# Tuning an antibody Fv against a spore coat protein

The target is a spore coat protein from Jeotgalibacillus, and the sequence used here may be a single domain of it. The binding site is a mostly helical surface where hydrophobic patches lie among charged side chains.

Target sequence: MPQNQTLSTKDALYIEDMLAWNLLAAKKTHHAASACQLPALKAQLEACCQMHSQHYRQLSQFLSGTAQSSTTVQ

Starting antibody Fv: VH: QVQLQQSGPRLVRPSQTLSLTCAISGDSSTSELITRSWIRQSPSRGLEWLGRTYFSPELPNDYAVSVKSRITVNPDTSRNQFTLQLNSVTPEDTALYYCARGGLLLLVPPGLFLYWGQGTLVTVSS VL: QSALTQPASVSGSPGQSITISCTGTSSDIGRYNEVSWYQQHPDKAPKVLLYEVSRRRSGVSSRFSGSKSGNTASLTISGLQAEDQADYHCSSSTTGFEDVFGGGTKLTVL

A model of the two together, with the target as the first chain:
């Protein structure tokens, strides 16, 4: 369980940008995979999509744990 | 407290465009990465997610495959509003339409619908 | 169809526990931990009970719990009360950046 960590406003903004970048990369690779007709390349694009989706979710889950320690997040 | 207020016509003729607006008030969050979605409900299909906007120019909208060719969701960030446009409607588009707001994408996934509008029953008929 | 499968109805007596299932595929429930459960009383909008499979929204009773195994998520309501009588909907994200709902389950408290 993560400790109650203090995130600066700048740190939160950087992480927000990283989250958006990973989500965008996942959406772009998903779209490319959907249009791809070469099976091996399609599989690699889908794997890239999964990697970015996982990073997006890991970042979101980490911040969700930190935010739940605050008494005013609701 | 966050409240979503829907507006728009409740009767639409077949082949025309269904257009609804959702206005969000009481929202103290300043984050731009909060999703807004349209969801509809009918006895035959239950709840059906139609699409979302991220209120960010860098993230394109997502749409359900079933309506993707006919749907547009337009954000209006300056008025904290967003619209649904569904083209070429048929009686099968008759449903109770909801708008919904998610949470901060920092904290929750985009598919969580934390706040819902009051619902607008839209009938598609002659 | 891609909709998630829920039983059409379930029933229980006050004080009992019931479980509502929600079955999808490896492209939705089986892929991510982004299952949500909504309670809907007649003539009301749905309201979220659980998200991320098992996390309760603030203010939701601990009588509501969630889990998943493989492609099936479950909502368990313990200590049934009359006010639990409602429709219950599950949802999940998909690999296609869509959200899908189950068909809904009508819970009757006898």
């Amino acid at each position: 369980m993560p400790q109650n960590q203090t995130l600066s406003t700048k740190d939160a903004l950087y992480i927000e940008d990283m989250l958006a970048w990973n989500l965008l990369a996942a959406k772009k690779t998903h779209h490319a995979a959907s249009a791809c007709q070469l099976p091996a390349l399609k599989a690699q694009l889908e794997a890239c999509c999964q990697m970015h989706s996982q990073h997006y979710r890991q970042l979101s889950q980490f911040l969700s744990g930190t935010a739940q320690s605050s008494t005013t997040v609701q | 407290q966050v409240q979503l207020q829907q507006s728009g016509p409740r009767l639409v003729r077949p082949s025309q465009t269904l257009s609804l607006t959702c206005a969000i008030s009481g929202d103290s969050s300043t984050s731009e990465l909060i999703t807004r979605s349209w969801i509809r409900q009918s006895p035959s299909r239950g709840l059906e997610w139609l699409g979302r906007t991220y209120f960010s120019p860098e993230l394109p909208n997502d749409y359900a495959v079933s309506v993707k060719s006919r749907i547009t969701v337009n954000p209006d960030t300056s008025r904290n509003q967003f619209t649904l446009q569904l083209n070429s409607v048929t009686p099968e588009d008759t449903a109770l339409y909801y708008c919904a707001r998610g949470g901060l994408l920092l904290l929750v996934p985009p598919g969580l619908f934390l706040y819902w509008g009051q619902g607008t029953l839209v009938t598609v008929s002659s | 169809q891609s909709a998630l499968t829920q039983p059409a109805s379930v029933s229980g007596s006050p004080g009992q526990s019931i479980t509502i299932s929600c079955t999808g595929t490896s492209s939705d429930i089986g892929r991510y931990n982004e299952v949500s459960w909504y309670q809907q009383h007649p003539d009301k909008a749905p309201k979220v009970l659980l998200y991320e499979v098992s996390r309760r929204r603030s203010g939701v009773s601990s009588r509501f719990s969630g889990s998943k195994s493989g492609n099936t998520a479950s909502l368990t309501i313990s200590g049934l009360q009359a006010e639990d009588q409602a429709d219950y909907h599950c949802s999940s994200s998909t690999t296609g950046f869509e959200d899908v709902f189950g068909g809904g389950t009508k819970l009757t408290v006898l």

Every structure and binding change described here comes from computation, not experiment. Binder residues are marked VH or VL and numbered sequentially along each chain, without an antibody numbering scheme.

In the starting model, CDR-H1 meets target E16, CDR-H2 covers target L23, L24 and K27, and framework residue VH D62 forms a salt bridge with that lysine. CDR-H3 lies across target Y56, S60 and L63. From the light chain, CDR-L1 holds target R57, CDR-L2 reaches target S64, and CDR-L3 rests around target A26 and H30. Each candidate is made from the working design, meaning the best one so far, and is compared with it.

## 1. VH Y54F and VL S93M/T95N

VH Y54 in CDR-H2 rests against target L23, while in CDR-L3, VL S93 grazes target R57 and VL T95 grazes target H30. How does binding shift, if at all, with VH Y54F and VL S93M/T95N?

It is predicted to shift downward. The model cannot place this candidate reliably, so its contacts offer no explanation, and no single change can be blamed.

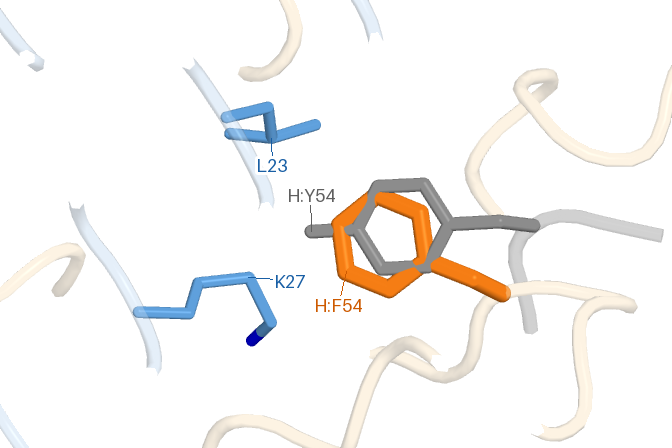
Close-up of VH Y54F with target L23 and K27, showing the old side chain in gray, the new one in orange and target residues in blue. Only one of the repeated predictions is pictured each time, with dashes for its possible hydrogen bonds; only those that persist from model to model count as bonds in the text.

## 2. VH L107K

VH L107 in CDR-H3 makes hydrophobic contact with target L63 and A67. If VH L107K were made, would binding suffer?

No, predicted binding holds about steady, and the leucine stays. Lysine's long aliphatic stem may partly stand in for leucine, but the new pose is too uncertain to confirm this.

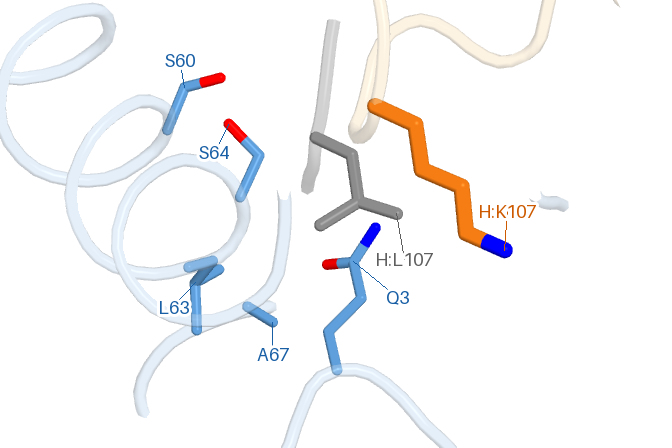
VH L107K is shown with target S60, L63, S64 and A67.

## 3. VL F97E

VL F97 in CDR-L3 nestles among target L23, A26, K27, H30 and C49. What does VL F97E do to affinity?

It lowers the predicted affinity, and no dependable pose emerges. Although glutamate could in principle pair with target K27, it probably pays heavily for shedding water in a spot that suits a nonpolar ring.

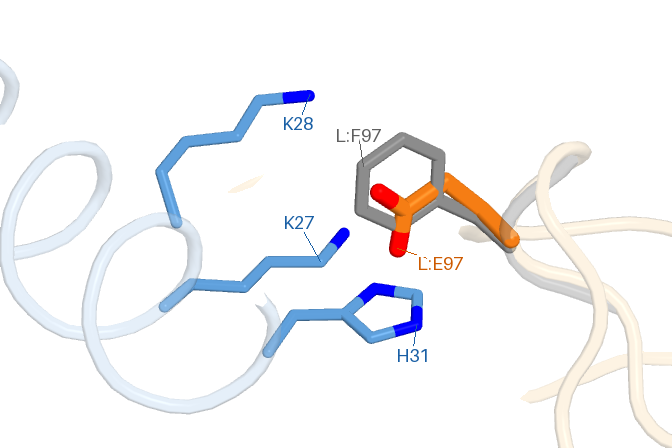
VL F97E is shown with target K27, K28 and H31, with the earlier binder overlaid on the new pose.

## 4. VL F97H

VL F97H offers a different ring to the same patch, where phenylalanine lies between target L23, H30 and their neighbors. Which way does binding move, if it moves?

It moves down in the prediction, again without a trustworthy pose. Histidine is smaller and more polar than phenylalanine. Together with the glutamate result, this suggests that the patch needs hydrophobic bulk and that a flat ring alone is not enough.

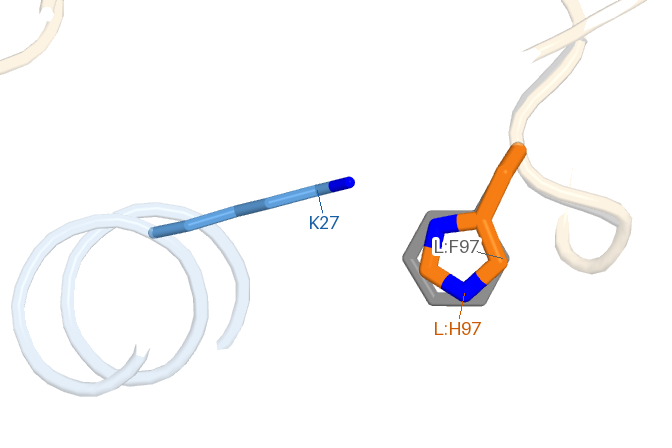
VL F97H is shown with target K27, with the earlier binder superimposed on the new pose.

## 5. VH P60Q and VL Y32L/E34N

VH P60 in CDR-H2 touches target K27 and makes a backbone hydrogen bond to it. In CDR-L1, VL Y32 and VL E34 both lean on target R57, the glutamate adding a salt bridge. Would VH P60Q with VL Y32L/E34N hurt binding?

Yes, computed binding suffers. The pose is unresolved and the changes are not separated. Losing the charge opposite target R57 is one plausible cause, as is losing tyrosine's broad face or proline's rigidity.

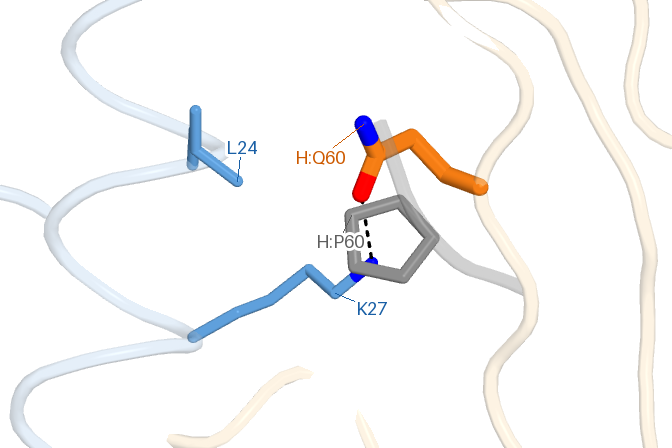
VH P60Q is shown with target L24 and K27.

## 6. VL S93E

VL S93 in CDR-L3 only brushes target R57. What effect does VL S93E have on affinity?

Nothing meaningful happens to the predicted affinity, so the serine is retained. The glutamate does form a salt bridge with target R57. That arginine already pairs with VL E34, however, so another acid may gain only about what it costs in lost hydration.

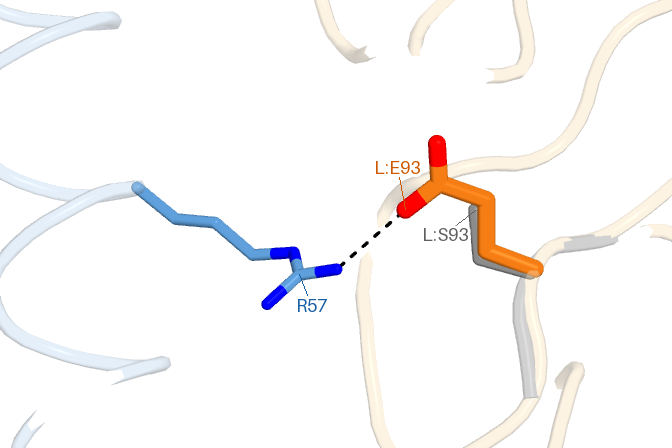
VL S93E is shown with target R57.

## 7. VH L59K

VH L59 in CDR-H2 sits against target L23 and L24. Does binding shift with VH L59K, and if so, how?

The predicted shift is downward. There is no reliable pose to inspect, but a charged side chain is probably a poor partner for these target leucines.

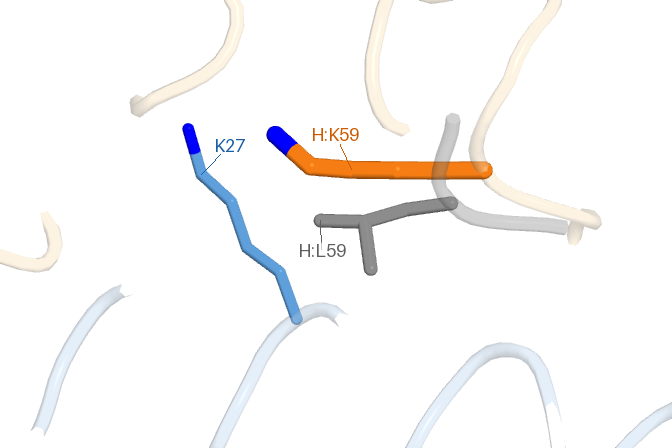
VH L59K is shown with target K27, with the earlier binder overlaid on the new pose.

## 8. VH S31R and VL R31Q/F97Q

VH S31 in CDR-H1 has no stable contact, VL R31 in CDR-L1 skims target Q50, and VL F97 fills the patch around target A26 and H30. If VH S31R and VL R31Q/F97Q were made, would binding suffer?

Yes, it is expected to suffer, and the binder's placement is uncertain. Another polar replacement for VL F97 fits the earlier pattern, though the accompanying changes may contribute.

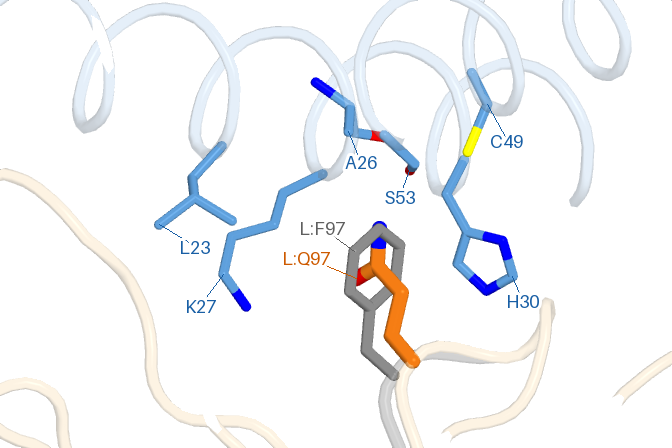
VL F97Q is shown with target L23, A26, K27, H30, C49 and S53.

## 9. VH E32R

VH E32 in CDR-H1 makes no lasting contact with the target. What does the charge reversal VH E32R do to affinity?

It raises the predicted affinity greatly, and this candidate becomes the working design. VH R32 forms a salt bridge with target D17 and a backbone hydrogen bond to target E16, while neighboring VH L33 settles onto target L19 and A20. The glutamate was probably repelled by this acidic stretch, whereas arginine draws the loop in.

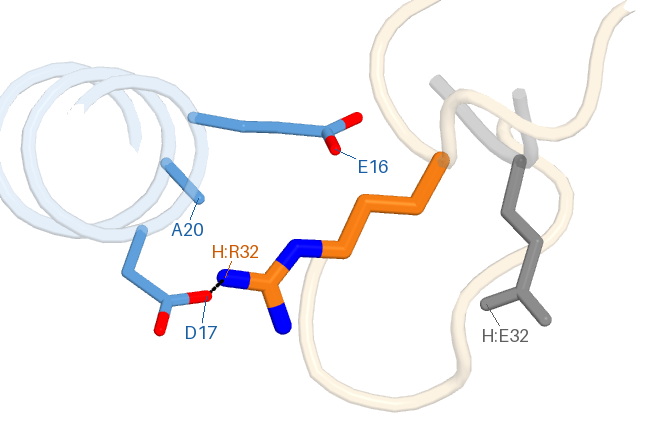
VH E32R is shown with target E16, D17 and A20.

## 10. VL E34D

VL E34 in CDR-L1 lies against target R57 and pairs with its charge. How does binding shift, if at all, when VL E34D shortens the side chain?

It shifts upward in the model, and the change joins VH E32R in the working design. Aspartate keeps both the contact and the salt bridge. VH P110 now reaches target R57 and VL Y32 meets target S53 and Q54, although VL R55 loses its hydrogen bond to target S64. The shorter acid may let the surrounding loops sit closer to the helix.

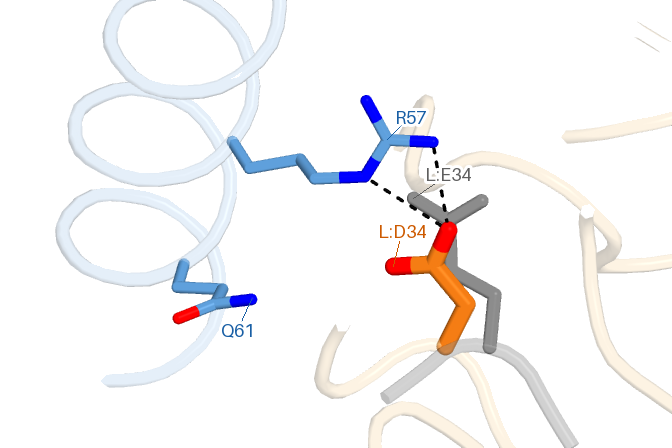
VL E34D is shown with target R57 and Q61.

## 11. VL Y51H

VL Y51 is a framework residue in faint contact with target S64. Would VL Y51H harm binding?

Yes, predicted binding weakens. The histidine finds no consistent partner, VH V108 loses its backbone hydrogen bond to target Y56, and VH P110 comes away from target Y56 and R57. The tyrosine probably matters as a support for CDR-H3, despite having so little contact of its own.

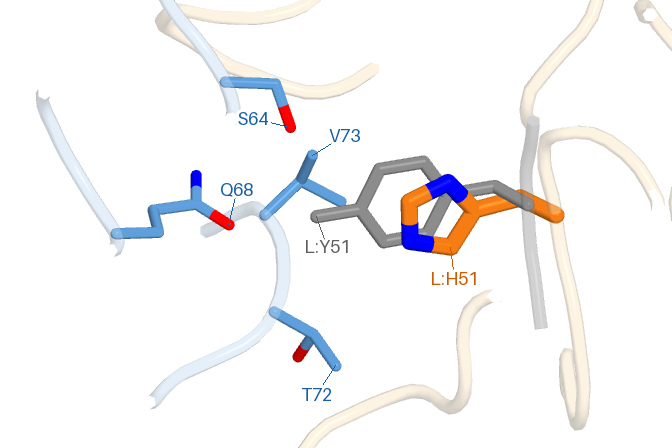
VL Y51H is shown with target S64, Q68, T72 and V73.

## 12. VH Y54R/E58R/L106I

In CDR-H2, VH Y54 now presses on target L23 and K27, and VH E58 just reaches target L24. VH L106 in CDR-H3 covers target A12 and E16. What does VH Y54R/E58R/L106I do to affinity?

It lowers the computed affinity sharply. The binder moves, leaving the new side chains with only glancing contacts. The salt bridge from VH R32 to target D17 disappears, as do the backbone hydrogen bonds from VH P60 to target K27 and from VH V108 to target Y56. Positive charge near target K27 or a branched isoleucine's altered shape could be responsible, but neither is tested alone.

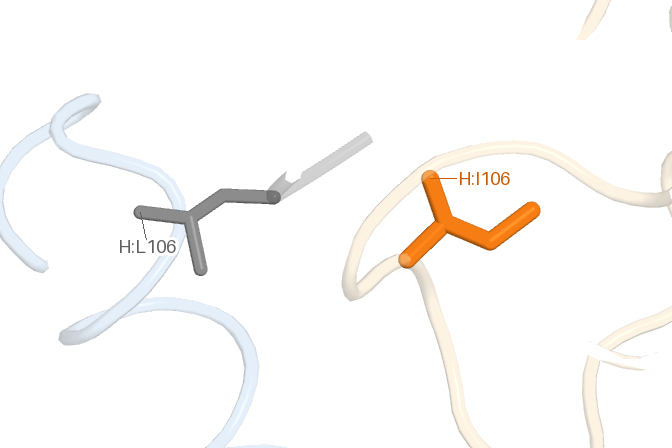
VH L106I is shown with the earlier binder superimposed on the new pose.

## 13. VL R31K/E52T/R55N

VL R31 in CDR-L1 now hydrogen-bonds to target Q50. In CDR-L2, VL E52 touches target Q61 and hydrogen-bonds to target S64, while VL R55 touches that serine and hydrogen-bonds to the backbone of target Q61. Where does binding go with VL R31K/E52T/R55N?

It is predicted to go down. VL K31 keeps the hydrogen bond and lies against target Q50, but VL T52 scarcely reaches target Q61 and VL N55 disengages. Heavy-chain contacts with target E16, K27 and Y56 are also lost. The shortened CDR-L2 side chains seem the likelier cause, though they are not isolated.

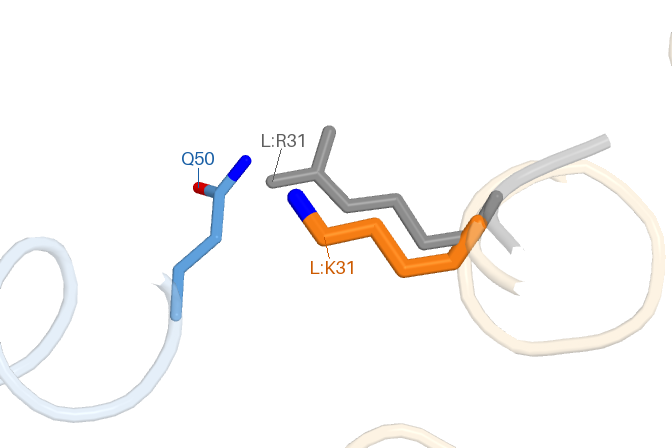
VL R31K is shown with target Q50.

## 14. VL D34K/R56K/S93T

VL D34 holds the salt bridge with target R57, VL S93 lightly touches the same arginine, and VL R56 in CDR-L2 has no regular partner. If VL D34K/R56K/S93T were made, would binding suffer?

Yes, modelled binding suffers badly. The pose changes, none of the new residues keeps hold of the target, and heavy-chain contacts with target E16, K27 and Y56 again fall away. The leading suspect is VL D34K, which would turn attraction to target R57 into repulsion, although the milder changes cannot be cleared.

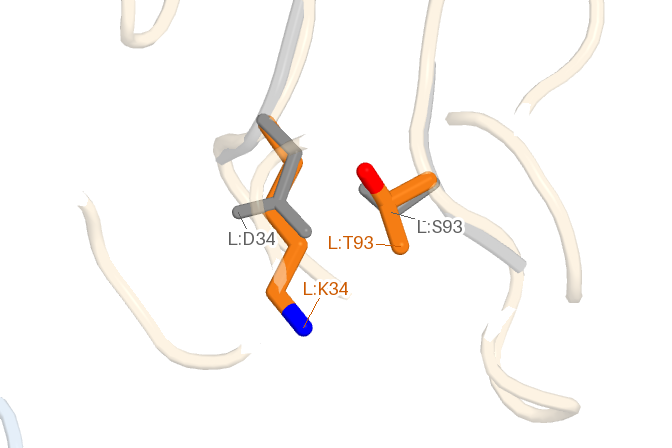
VL D34K/S93T is shown with the earlier binder overlaid on the new pose.

## 15. VH L33D/P110I and VL R57A

VH L33 in CDR-H1 fits against target L19, A20 and Y56, and VH P110 in CDR-H3 against target Y56 and R57. The binder's own VL R57, in CDR-L2, has no persistent contact. What do VH L33D/P110I and VL R57A do to affinity?

They cut the predicted affinity by a large margin. VH D33 leaves the hydrophobic patch, and VH I110 retains only target Y56. Hydrogen bonds from VH S31 and VH R32 to target E16 vanish, along with that from VH V108 to target Y56, though VL R55 regains one to target S64. Aspartate probably suits neither the nonpolar patch nor the acids beside it, but the lost proline may share the blame.

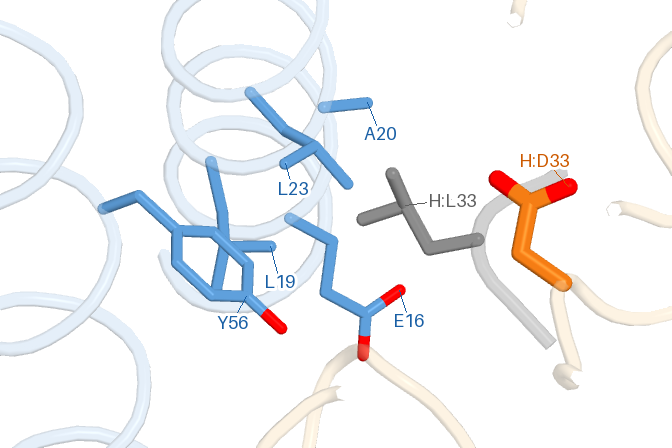
VH L33D is shown with target E16, L19, A20, L23 and Y56.

## 16. VH L104S/P109V/F113L

In CDR-H3, VH L104 and VH F113 make no sustained contact, and VH P109 only skirts target S60 and S64. How does binding shift, if at all, with VH L104S/P109V/F113L?

It is predicted to shift upward, and these changes enter the working design. VH S104 and VH L113 remain off the target, and VH V109 merely brushes target S64. Nearby, however, VH L105 comes to rest on target A12, E16 and L63, while VL Y32 gives up target Q54. The changes may together reshape the loop so that it presents an existing leucine better.

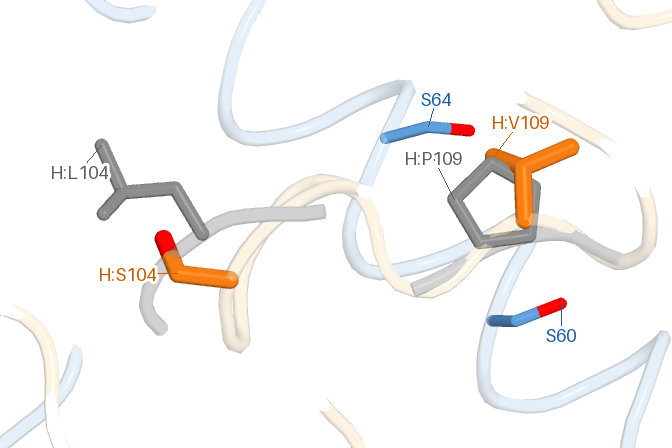
VH L104S/P109V is shown with target S60 and S64.

## What this target wants from a binder

The best design carries VH E32R/L104S/P109V/F113L and VL E34D. It is predicted to bind far better than the start, and its interface is modelled with confidence.

Final design: VH: QVQLQQSGPRLVRPSQTLSLTCAISGDSSTSRLITRSWIRQSPSRGLEWLGRTYFSPELPNDYAVSVKSRITVNPDTSRNQFTLQLNSVTPEDTALYYCARGGSLLLVVPGLLLYWGQGTLVTVSS VL: QSALTQPASVSGSPGQSITISCTGTSSDIGRYNDVSWYQQHPDKAPKVLLYEVSRRRSGVSSRFSGSKSGNTASLTISGLQAEDQADYHCSSSTTGFEDVFGGGTKLTVL

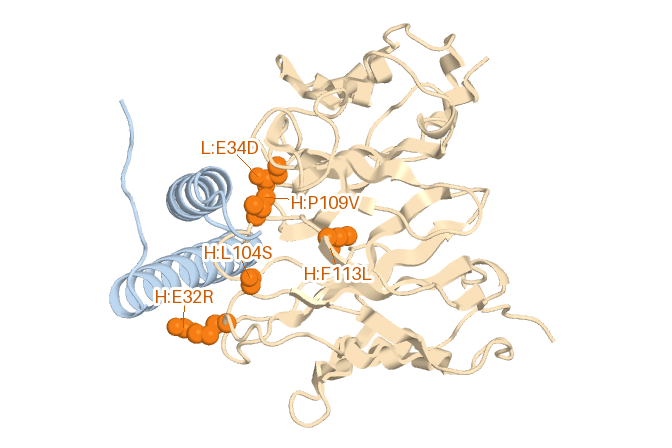
The whole final complex shows the target in pale blue and the binder in pale orange, with side chains that differ from the start as orange spheres.

The predictions favor matching the target's charges. Arginine at VH 32 suits target E16 and D17, with VH S31 adding a hydrogen bond, and VH D62 pairs with target K27. An acid at VL 34 suits target R57, with aspartate preferred to glutamate. An extra acid at VL 93 brings no predicted gain in the starting design.

They also favor hydrophobic or aromatic side chains between those charges: VH L33 on target L19 and A20, VH Y54 and VH L59 around target L23, and VL F97 among target A26, K27, H30 and C49. In CDR-H3, VH L105 and VH L106 cover target L63, while VH V108 and VH P110 hold target Y56. VL Y32 flanks target R57, and the long polar side chains of VL E52 and VL R55 meet target S64.

The predictions argue against polar replacements for VL F97, lysine at VH 59 and histidine in place of the framework's VL Y51. Less directly, because the evidence comes from combined changes, they discourage an acid at VH 33, a base at VL 34, added arginines in CDR-H2 and shorter side chains at VL 52 and VL 55.